This site on an acyl-CoA thioesterase from an Ignavibacteriota bacterium is mostly polar and rich in carboxylates, with a lone leucine among its strands. A binder must compensate for the water it strips from those charges while finding enough nonpolar surface to bury.

Target sequence: MDIEKFSQQITEEVKFHEVDMLGVCNNAVYLSYFEDARLKYLQNLSKKYKFKEFLQNESFVIIARNEIDYLNSSHLDDLLTVYTRIPKVSKSSFIFEHLVYRESDKTEIAKGSGVLVHINRNTKQSMLLPGEFHKAILDFEK

Starting nanobody: QVQLQESGGGLVQPGGSLRLSCAASGTTLSSFATGWYRQAPGKERELVASIRRSGRTTYAESVEGRFTISRDNVKNTLYLQMNSLKPEDTAMYYCRDFKTNSWGQGTQVTVSS

Predicted starting complex, target first:
Amino acid sequence: MDIEKFSQQITEEVKFHEVDMLGVCNNAVYLSYFEDARLKYLQNLSKKYKFKEFLQNESFVIIARNEIDYLNSSHLDDLLTVYTRIPKVSKSSFIFEHLVYRESDKTEIAKGSGVLVHINRNTKQSMLLPGEFHKAILDFEK
Amino acid sequence: QVQLQESGGGLVQPGGSLRLSCAASGTTLSSFATGWYRQAPGKERELVASIRRSGRTTYAESVEGRFTISRDNVKNTLYLQMNSLKPEDTAMYYCRDFKTNSWGQGTQVTVSS
């Protein structure tokens, strides 16, 4: 996979409580790494485009669907880069795409995506993404 | 602002030793993995050694047994002890903080007779 297409990265260090008895990183842990990456992405986006309070005060986003492919194992103390981008933004939802990569041996560990839906806090129904958010993502992803 | 400053490079004869230092500010090196990379002329930058938050270390095969990475948590400084140096070790050496994805400006190591 072409890692240059991803707009953001974070690094994860595989921890003792994240591995099974064989020293292999548990499959469910990668979903937690994706969550860390999404949170960092949104924090960076809000700092650059100054809409931090918008995402917390009147509305929120929920995950409607996660998909993940497990390609290779990772182990205790592995350093994994979690690449993240938003390839698609719709009216009320957007899709994160992730790649978990081990730089030491250039191995793809896992690939994933998540669909996030913008929710009105009061009605609990989906609502339009603000134009500022949509424009910010398009600019950030250039 | 994260700043990483390498020092300790220089010219040394084959078989000699050097100790590189990387002083950090704006980040705490003991809170996450950190490491040393090197880049020889015309080559890609490669990971030489890393040290985890736990203290566990990892080395490139080409330097195993000759180089030792260590960290002084009080001084917030990363070290690379390089022994039995070979001409192949000639490169610009960089420290990296993996938490912030920050790099130093590098220190040159030259091994020649």

All structures and outcomes here are computed predictions about the interface, not measurements. Numbering runs sequentially along each chain, not by an antibody scheme. Each step makes replacements in the template, the best binder so far.

## Step 1: position 32

With phenylalanine 32 to leucine in CDR1, the modelled complex seems more loosely bound. Phe32 lies against target Thr11, Glu12 and Glu13, whereas the variant cannot be placed reliably. A broad ring probably covers this strand better than a branched chain. Phe32 stays.

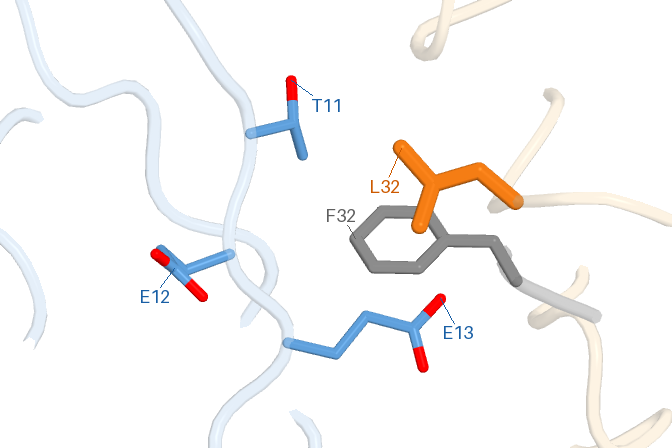
Phenylalanine 32 (gray) to leucine (orange), with target Thr11, Glu12 and Glu13 (blue). Each close-up shows one of several predicted models, with close polar atoms joined by dashes; the text goes by what most predictions agree on, which may be fewer bonds.

## Step 2: positions 52 and 98

Changing arginine 52 to leucine in CDR2 and phenylalanine 98 to tyrosine in CDR3 leaves the predicted hold tighter. Leu52 still meets target Glu13, Asp77 and Leu79 but loses arginine's hydrogen bond to the Asp77 backbone. Tyr98 stays against target Thr11 and Leu79, without the earlier backbone hydrogen bond to Thr11. These losses do not explain the gain. Both replacements enter the template.

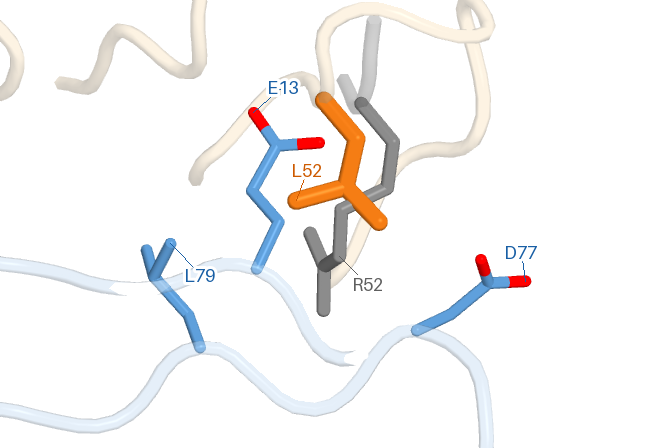
Arginine 52 to leucine, with target Glu13, Asp77 and Leu79.

## Step 3: position 99

After lysine 99 to aspartate in CDR3, the modelled interface is about as stable as before. Neither residue keeps contact with the target, which may be why reversing the charge matters little. The template keeps Lys99.

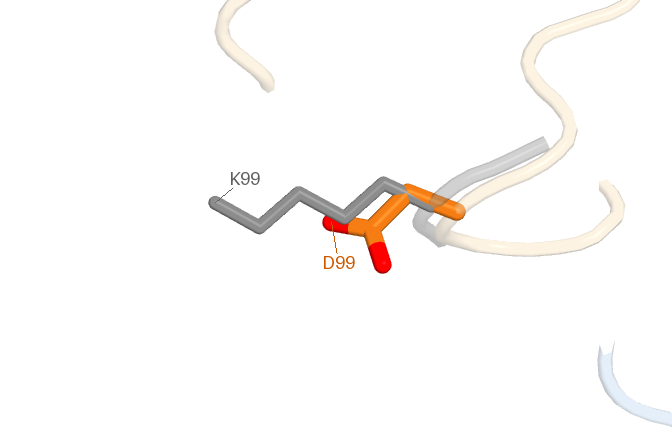
Lysine 99 to aspartate, with no target residue near enough to draw.

## Step 4: positions 54 and 56

With serine 54 to glycine and arginine 56 to asparagine in CDR2, the target is predicted to be engaged less well. Position 54 loses its faint contact with target Asp77, and position 56 trades packing and a salt bridge there for a hydrogen bond. Binder Arg53 gains a salt bridge to target Glu13 but nears the target's positive Lys15. The charge lost at 56 or glycine's flexibility could be responsible. Neither replacement is kept.

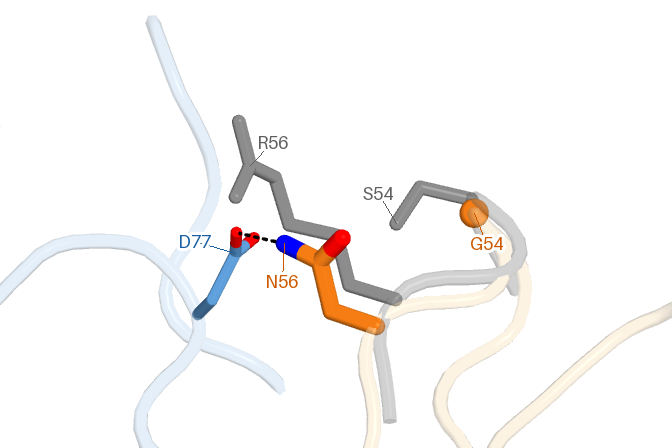
Serine 54 to glycine and arginine 56 to asparagine, with target Asp77.

## Step 5: positions 56 and 98

The computed effect on binding of arginine 56 to lysine with tyrosine 98 to phenylalanine is positive. Lys56 preserves the packing and salt bridge with target Asp77, and the restored Phe98 reaches target Glu103 as well as Thr11 and Leu79.

Elsewhere, binder Glu44 forms a salt bridge with target Lys106, binder Leu47 meets target Glu103, and binder Asn101 hydrogen-bonds to target Gln9. This wider footprint may explain the gain, though neither replacement is isolated. Both carry forward.

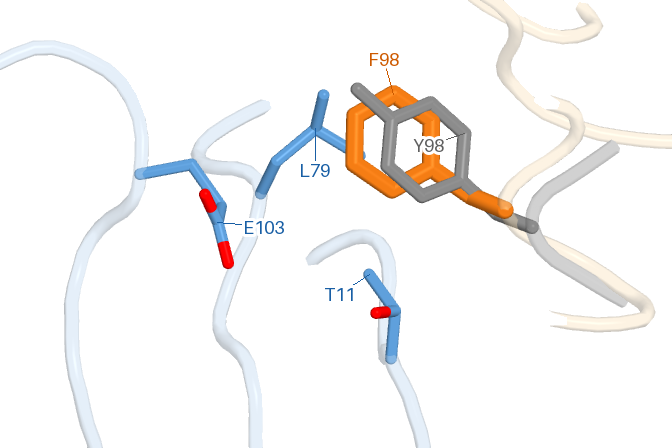
Tyrosine 98 to phenylalanine, with target Thr11, Leu79 and Glu103.

## Step 6: position 33

Alanine 33 to valine in CDR1 gives a predicted interface far worse than the template's. Ala33 nestles against target Glu13 and Leu79, with a backbone hydrogen bond to Glu13. The variant finds no dependable placement, suggesting too little room for a branched side chain. Valine is dropped.

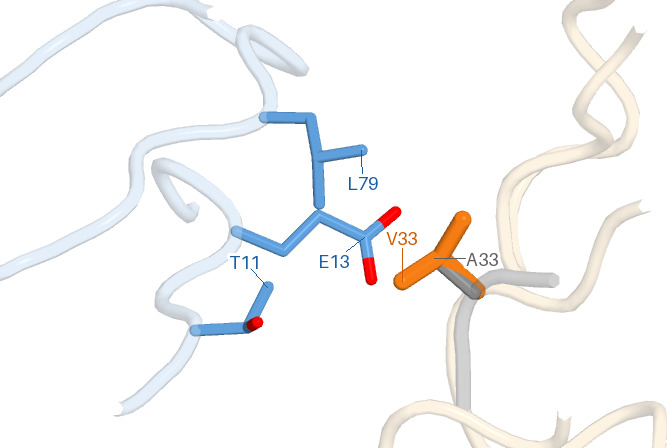
Alanine 33 to valine, with target Thr11, Glu13 and Leu79.

## Step 7: positions 53 and 101

With arginine 53 to tyrosine in CDR2 and asparagine 101 to histidine in CDR3, the modelled complex seems far more loosely bound. In the template, Arg53 makes a backbone hydrogen bond to target Glu13, and Asn101 touches and hydrogen-bonds to target Gln9. The variant's position is uncertain, and either ring could be at fault. Both are discarded.

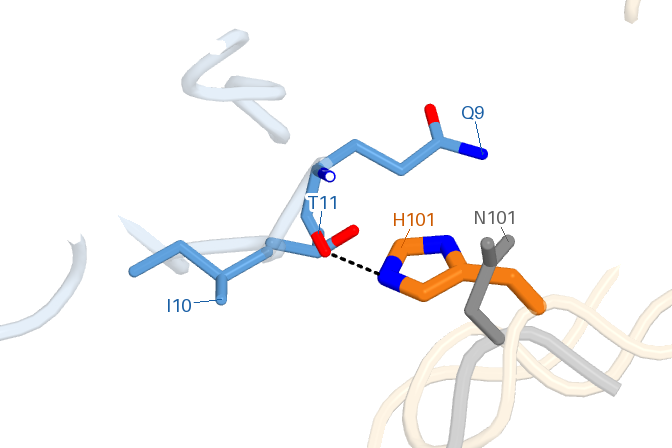
Asparagine 101 to histidine, with target Gln9, Ile10 and Thr11.

## Step 8: positions 52 and 53

Changing leucine 52 to methionine and arginine 53 to lysine leaves the predicted hold looser. Met52 adds target Leu79 to leucine's contacts with Glu13 and Asp77, and Lys53 retains the backbone hydrogen bond to target Glu13. The contacts do not account for the decline, and the template stands.

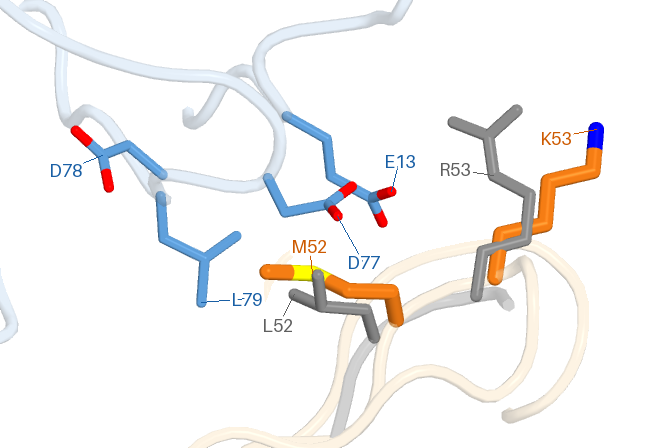
Leucine 52 to methionine and arginine 53 to lysine, with target Glu13, Asp77, Asp78 and Leu79.

## Step 9: position 101

After asparagine 101 to phenylalanine, the modelled interface is much less stable. Asparagine's small amide suits target Gln9, whereas a phenyl ring is bulkier and cannot make the same hydrogen bond. That may be why no credible binding arrangement emerges. Asn101 stays.

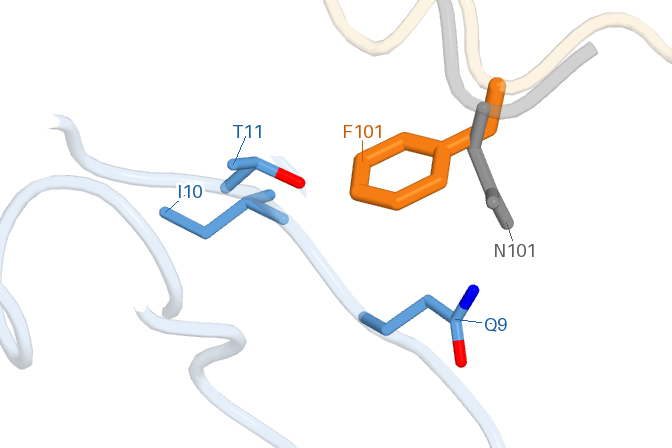
Asparagine 101 to phenylalanine, with target Gln9, Ile10 and Thr11.

## Step 10: position 32

With phenylalanine 32 to histidine, predicted engagement of the target is far worse. Packing across target Thr11, Glu12 and Glu13 shrinks to a graze of Glu13, and binder Phe98 loses target Glu103. A smaller, more polar ring appears inadequate here, so Phe32 remains.

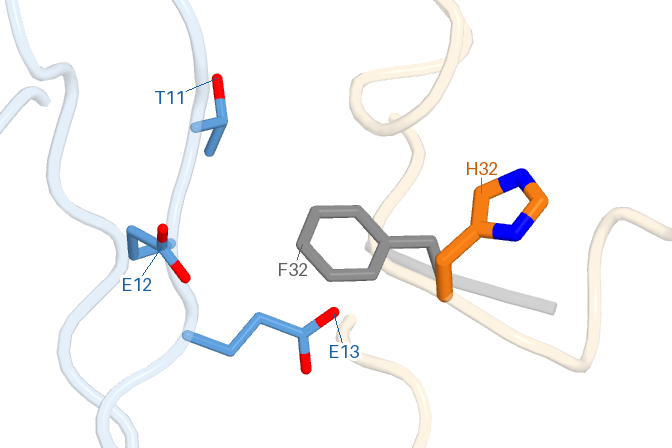
Phenylalanine 32 to histidine, with target Thr11, Glu12 and Glu13.

## Step 11: positions 33 and 50

Alanine 33 to serine and serine 50 to tryptophan together have a positive predicted effect on binding. Ser33 keeps the backbone hydrogen bond to target Glu13 and the contact with Leu79, and exchanges packing against Glu13 for another hydrogen bond. Unlike valine, it is unbranched and offers a hydroxyl.

In CDR2, Ser50 only brushes target Leu79, while Trp50 rests against Leu79 and Ser104. The polar bond, the added burial or both may help. Both replacements join the template.

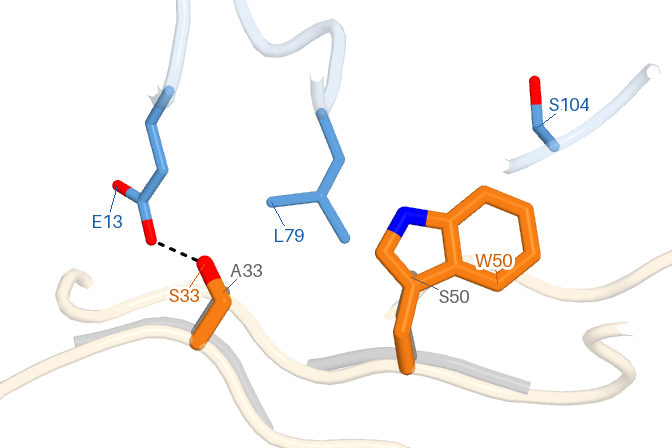
Alanine 33 to serine and serine 50 to tryptophan, with target Glu13, Leu79 and Ser104.

## Step 12: positions 32 and 53

Phenylalanine 32 to lysine with arginine 53 to tyrosine gives a computed interface far poorer than the template's. No trustworthy placement remains to support the packing along target Thr11 to Glu13 or the backbone hydrogen bond from binder position 53. Earlier steps suggest that losing Phe32 contributes, though tyrosine may too. Neither is adopted.

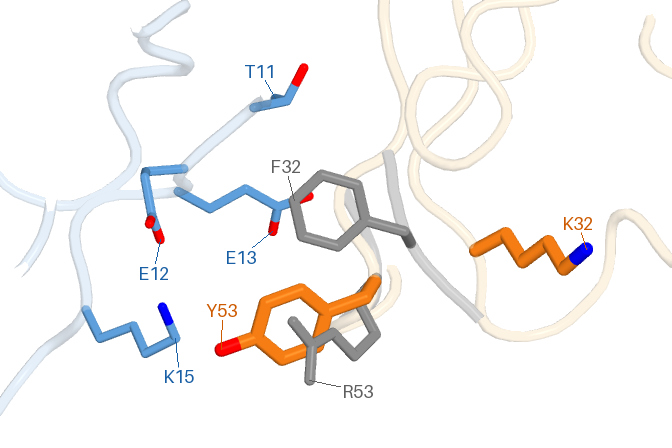
Phenylalanine 32 to lysine and arginine 53 to tyrosine, with target Thr11, Glu12, Glu13 and Lys15.

## Step 13: positions 32 and 53

With phenylalanine 32 to histidine and arginine 53 to lysine, the modelled complex seems much more loosely bound. His32 has no lasting target contact, binder Ser33 loses its backbone hydrogen bond to target Glu13, and binder Phe98 leaves target Glu103. Lys53 keeps its own backbone bond, and binder Lys56 gains packing against target Asp77. The resemblance to step 10 points toward histidine. The template is unchanged.

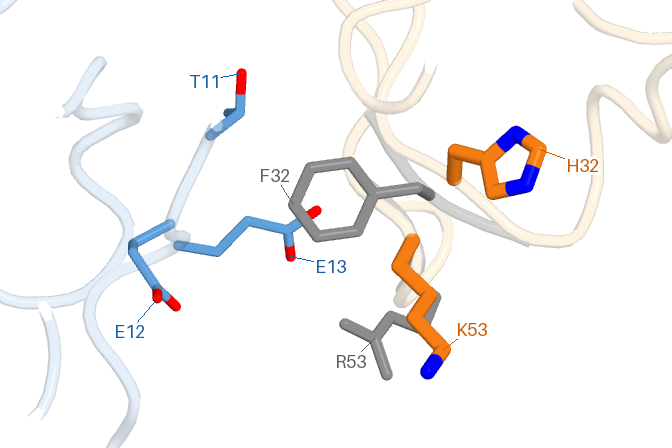
Phenylalanine 32 to histidine and arginine 53 to lysine, with target Thr11, Glu12 and Glu13.

## Step 14: positions 98 and 101

Changing phenylalanine 98 to leucine and asparagine 101 to aspartate leaves the predicted hold far looser. The original pair covers target Gln9, Thr11, Leu79 and Glu103, while the variant has no convincing fit. Losing the ring or adding negative charge near an acidic surface could explain this. Both are set aside.

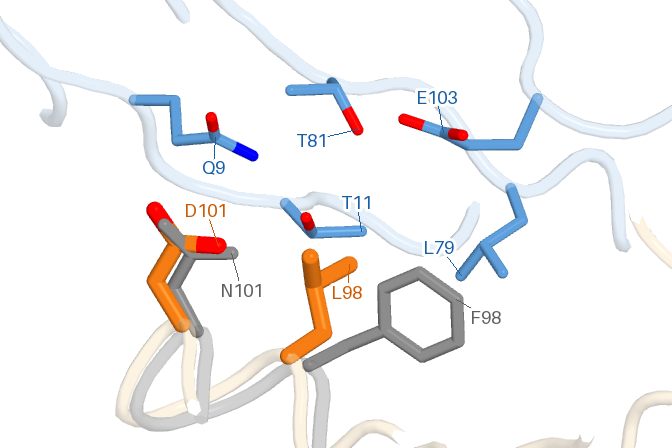
Phenylalanine 98 to leucine and asparagine 101 to aspartate, overlaid on the template's pose, with target Gln9, Thr11, Leu79, Thr81 and Glu103.

## Step 15: position 58

After threonine 58 to lysine in CDR2, the modelled interface is more stable. Thr58 makes no persistent contact, and Lys58 only just reaches target Asp77. So light a touch explains little, though longer-range attraction to the carboxylate is plausible. Lys58 carries forward.

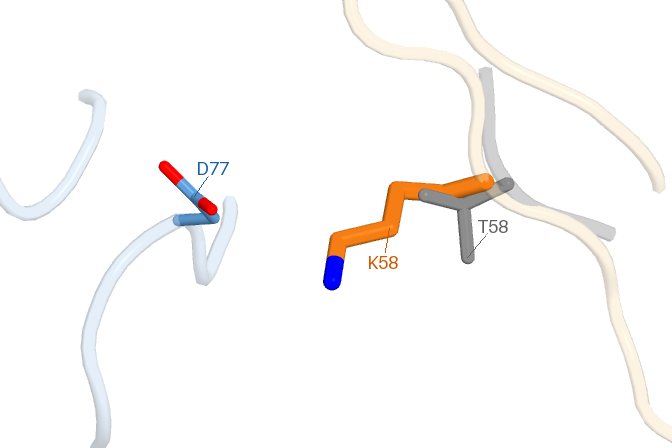
Threonine 58 to lysine, with target Asp77.

## Step 16: positions 58 and 101

With lysine 58 to threonine and asparagine 101 to phenylalanine, the target is predicted to be engaged far less well. Lys58 skims target Asp77 and Asn101 sits against target Gln9, but the variant cannot be positioned with confidence. Phe101 alone behaves this way in step 9, making it the likelier cause. Neither replacement is kept.

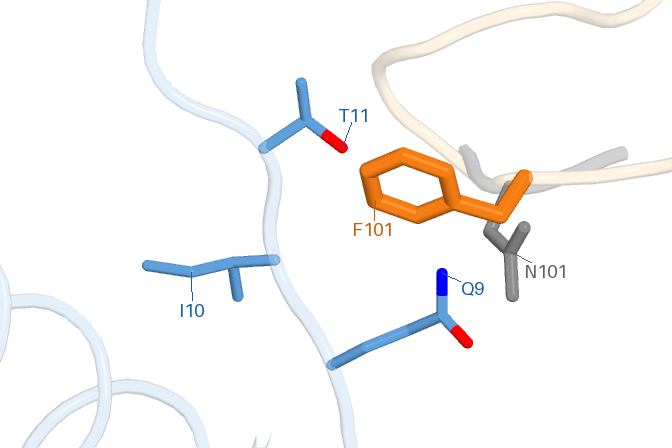
Asparagine 101 to phenylalanine, overlaid on the template's pose, with target Gln9, Ile10 and Thr11.

## What the predictions favor

Best design overall: QVQLQESGGGLVQPGGSLRLSCAASGTTLSSFSTGWYRQAPGKERELVAWILRSGKTKYAESVEGRFTISRDNVKNTLYLQMNSLKPEDTAMYYCRDFKTNSWGQGTQVTVSS

It differs from the start by Ser33, Trp50, Leu52, Lys56 and Lys58, and is predicted to bind far better, with a confidently modelled interface.

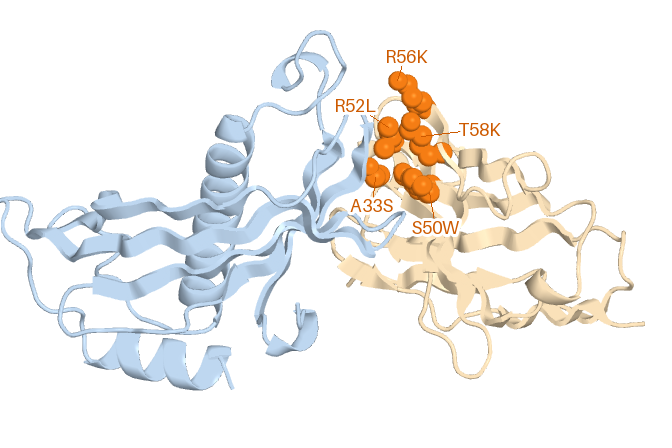
The final complex, with the target pale blue, the binder pale orange and side chains that differ from the start as orange spheres.

The predictions favor phenylalanine at binder position 32, along target Thr11 to Glu13, and a ring at 98, over target Thr11 and Leu79. Position 33 suits a small side chain, with serine able to hydrogen-bond to target Glu13, and position 101 suits asparagine beside target Gln9. Binder Trp50 and Leu52 supply packing, and Arg53 a backbone hydrogen bond, though none is tested alone.

Around this core, the favored chemistry complements the target's charges. Binder Lys56 pairs with target Asp77, with Lys58 nearby, binder Arg96 with target Glu103, and binder Glu44 with target Lys106. The binder's framework also meets target Glu103 through a hydrogen bond from Tyr37 and packing from Leu47.

The predictions argue against leucine or histidine at binder position 32, valine at 33 and phenylalanine at 101. On the weaker evidence of paired replacements, they also discourage neutralizing position 56, removing the ring at 98, or trying other substitutes for Phe32, Arg53 and Asn101.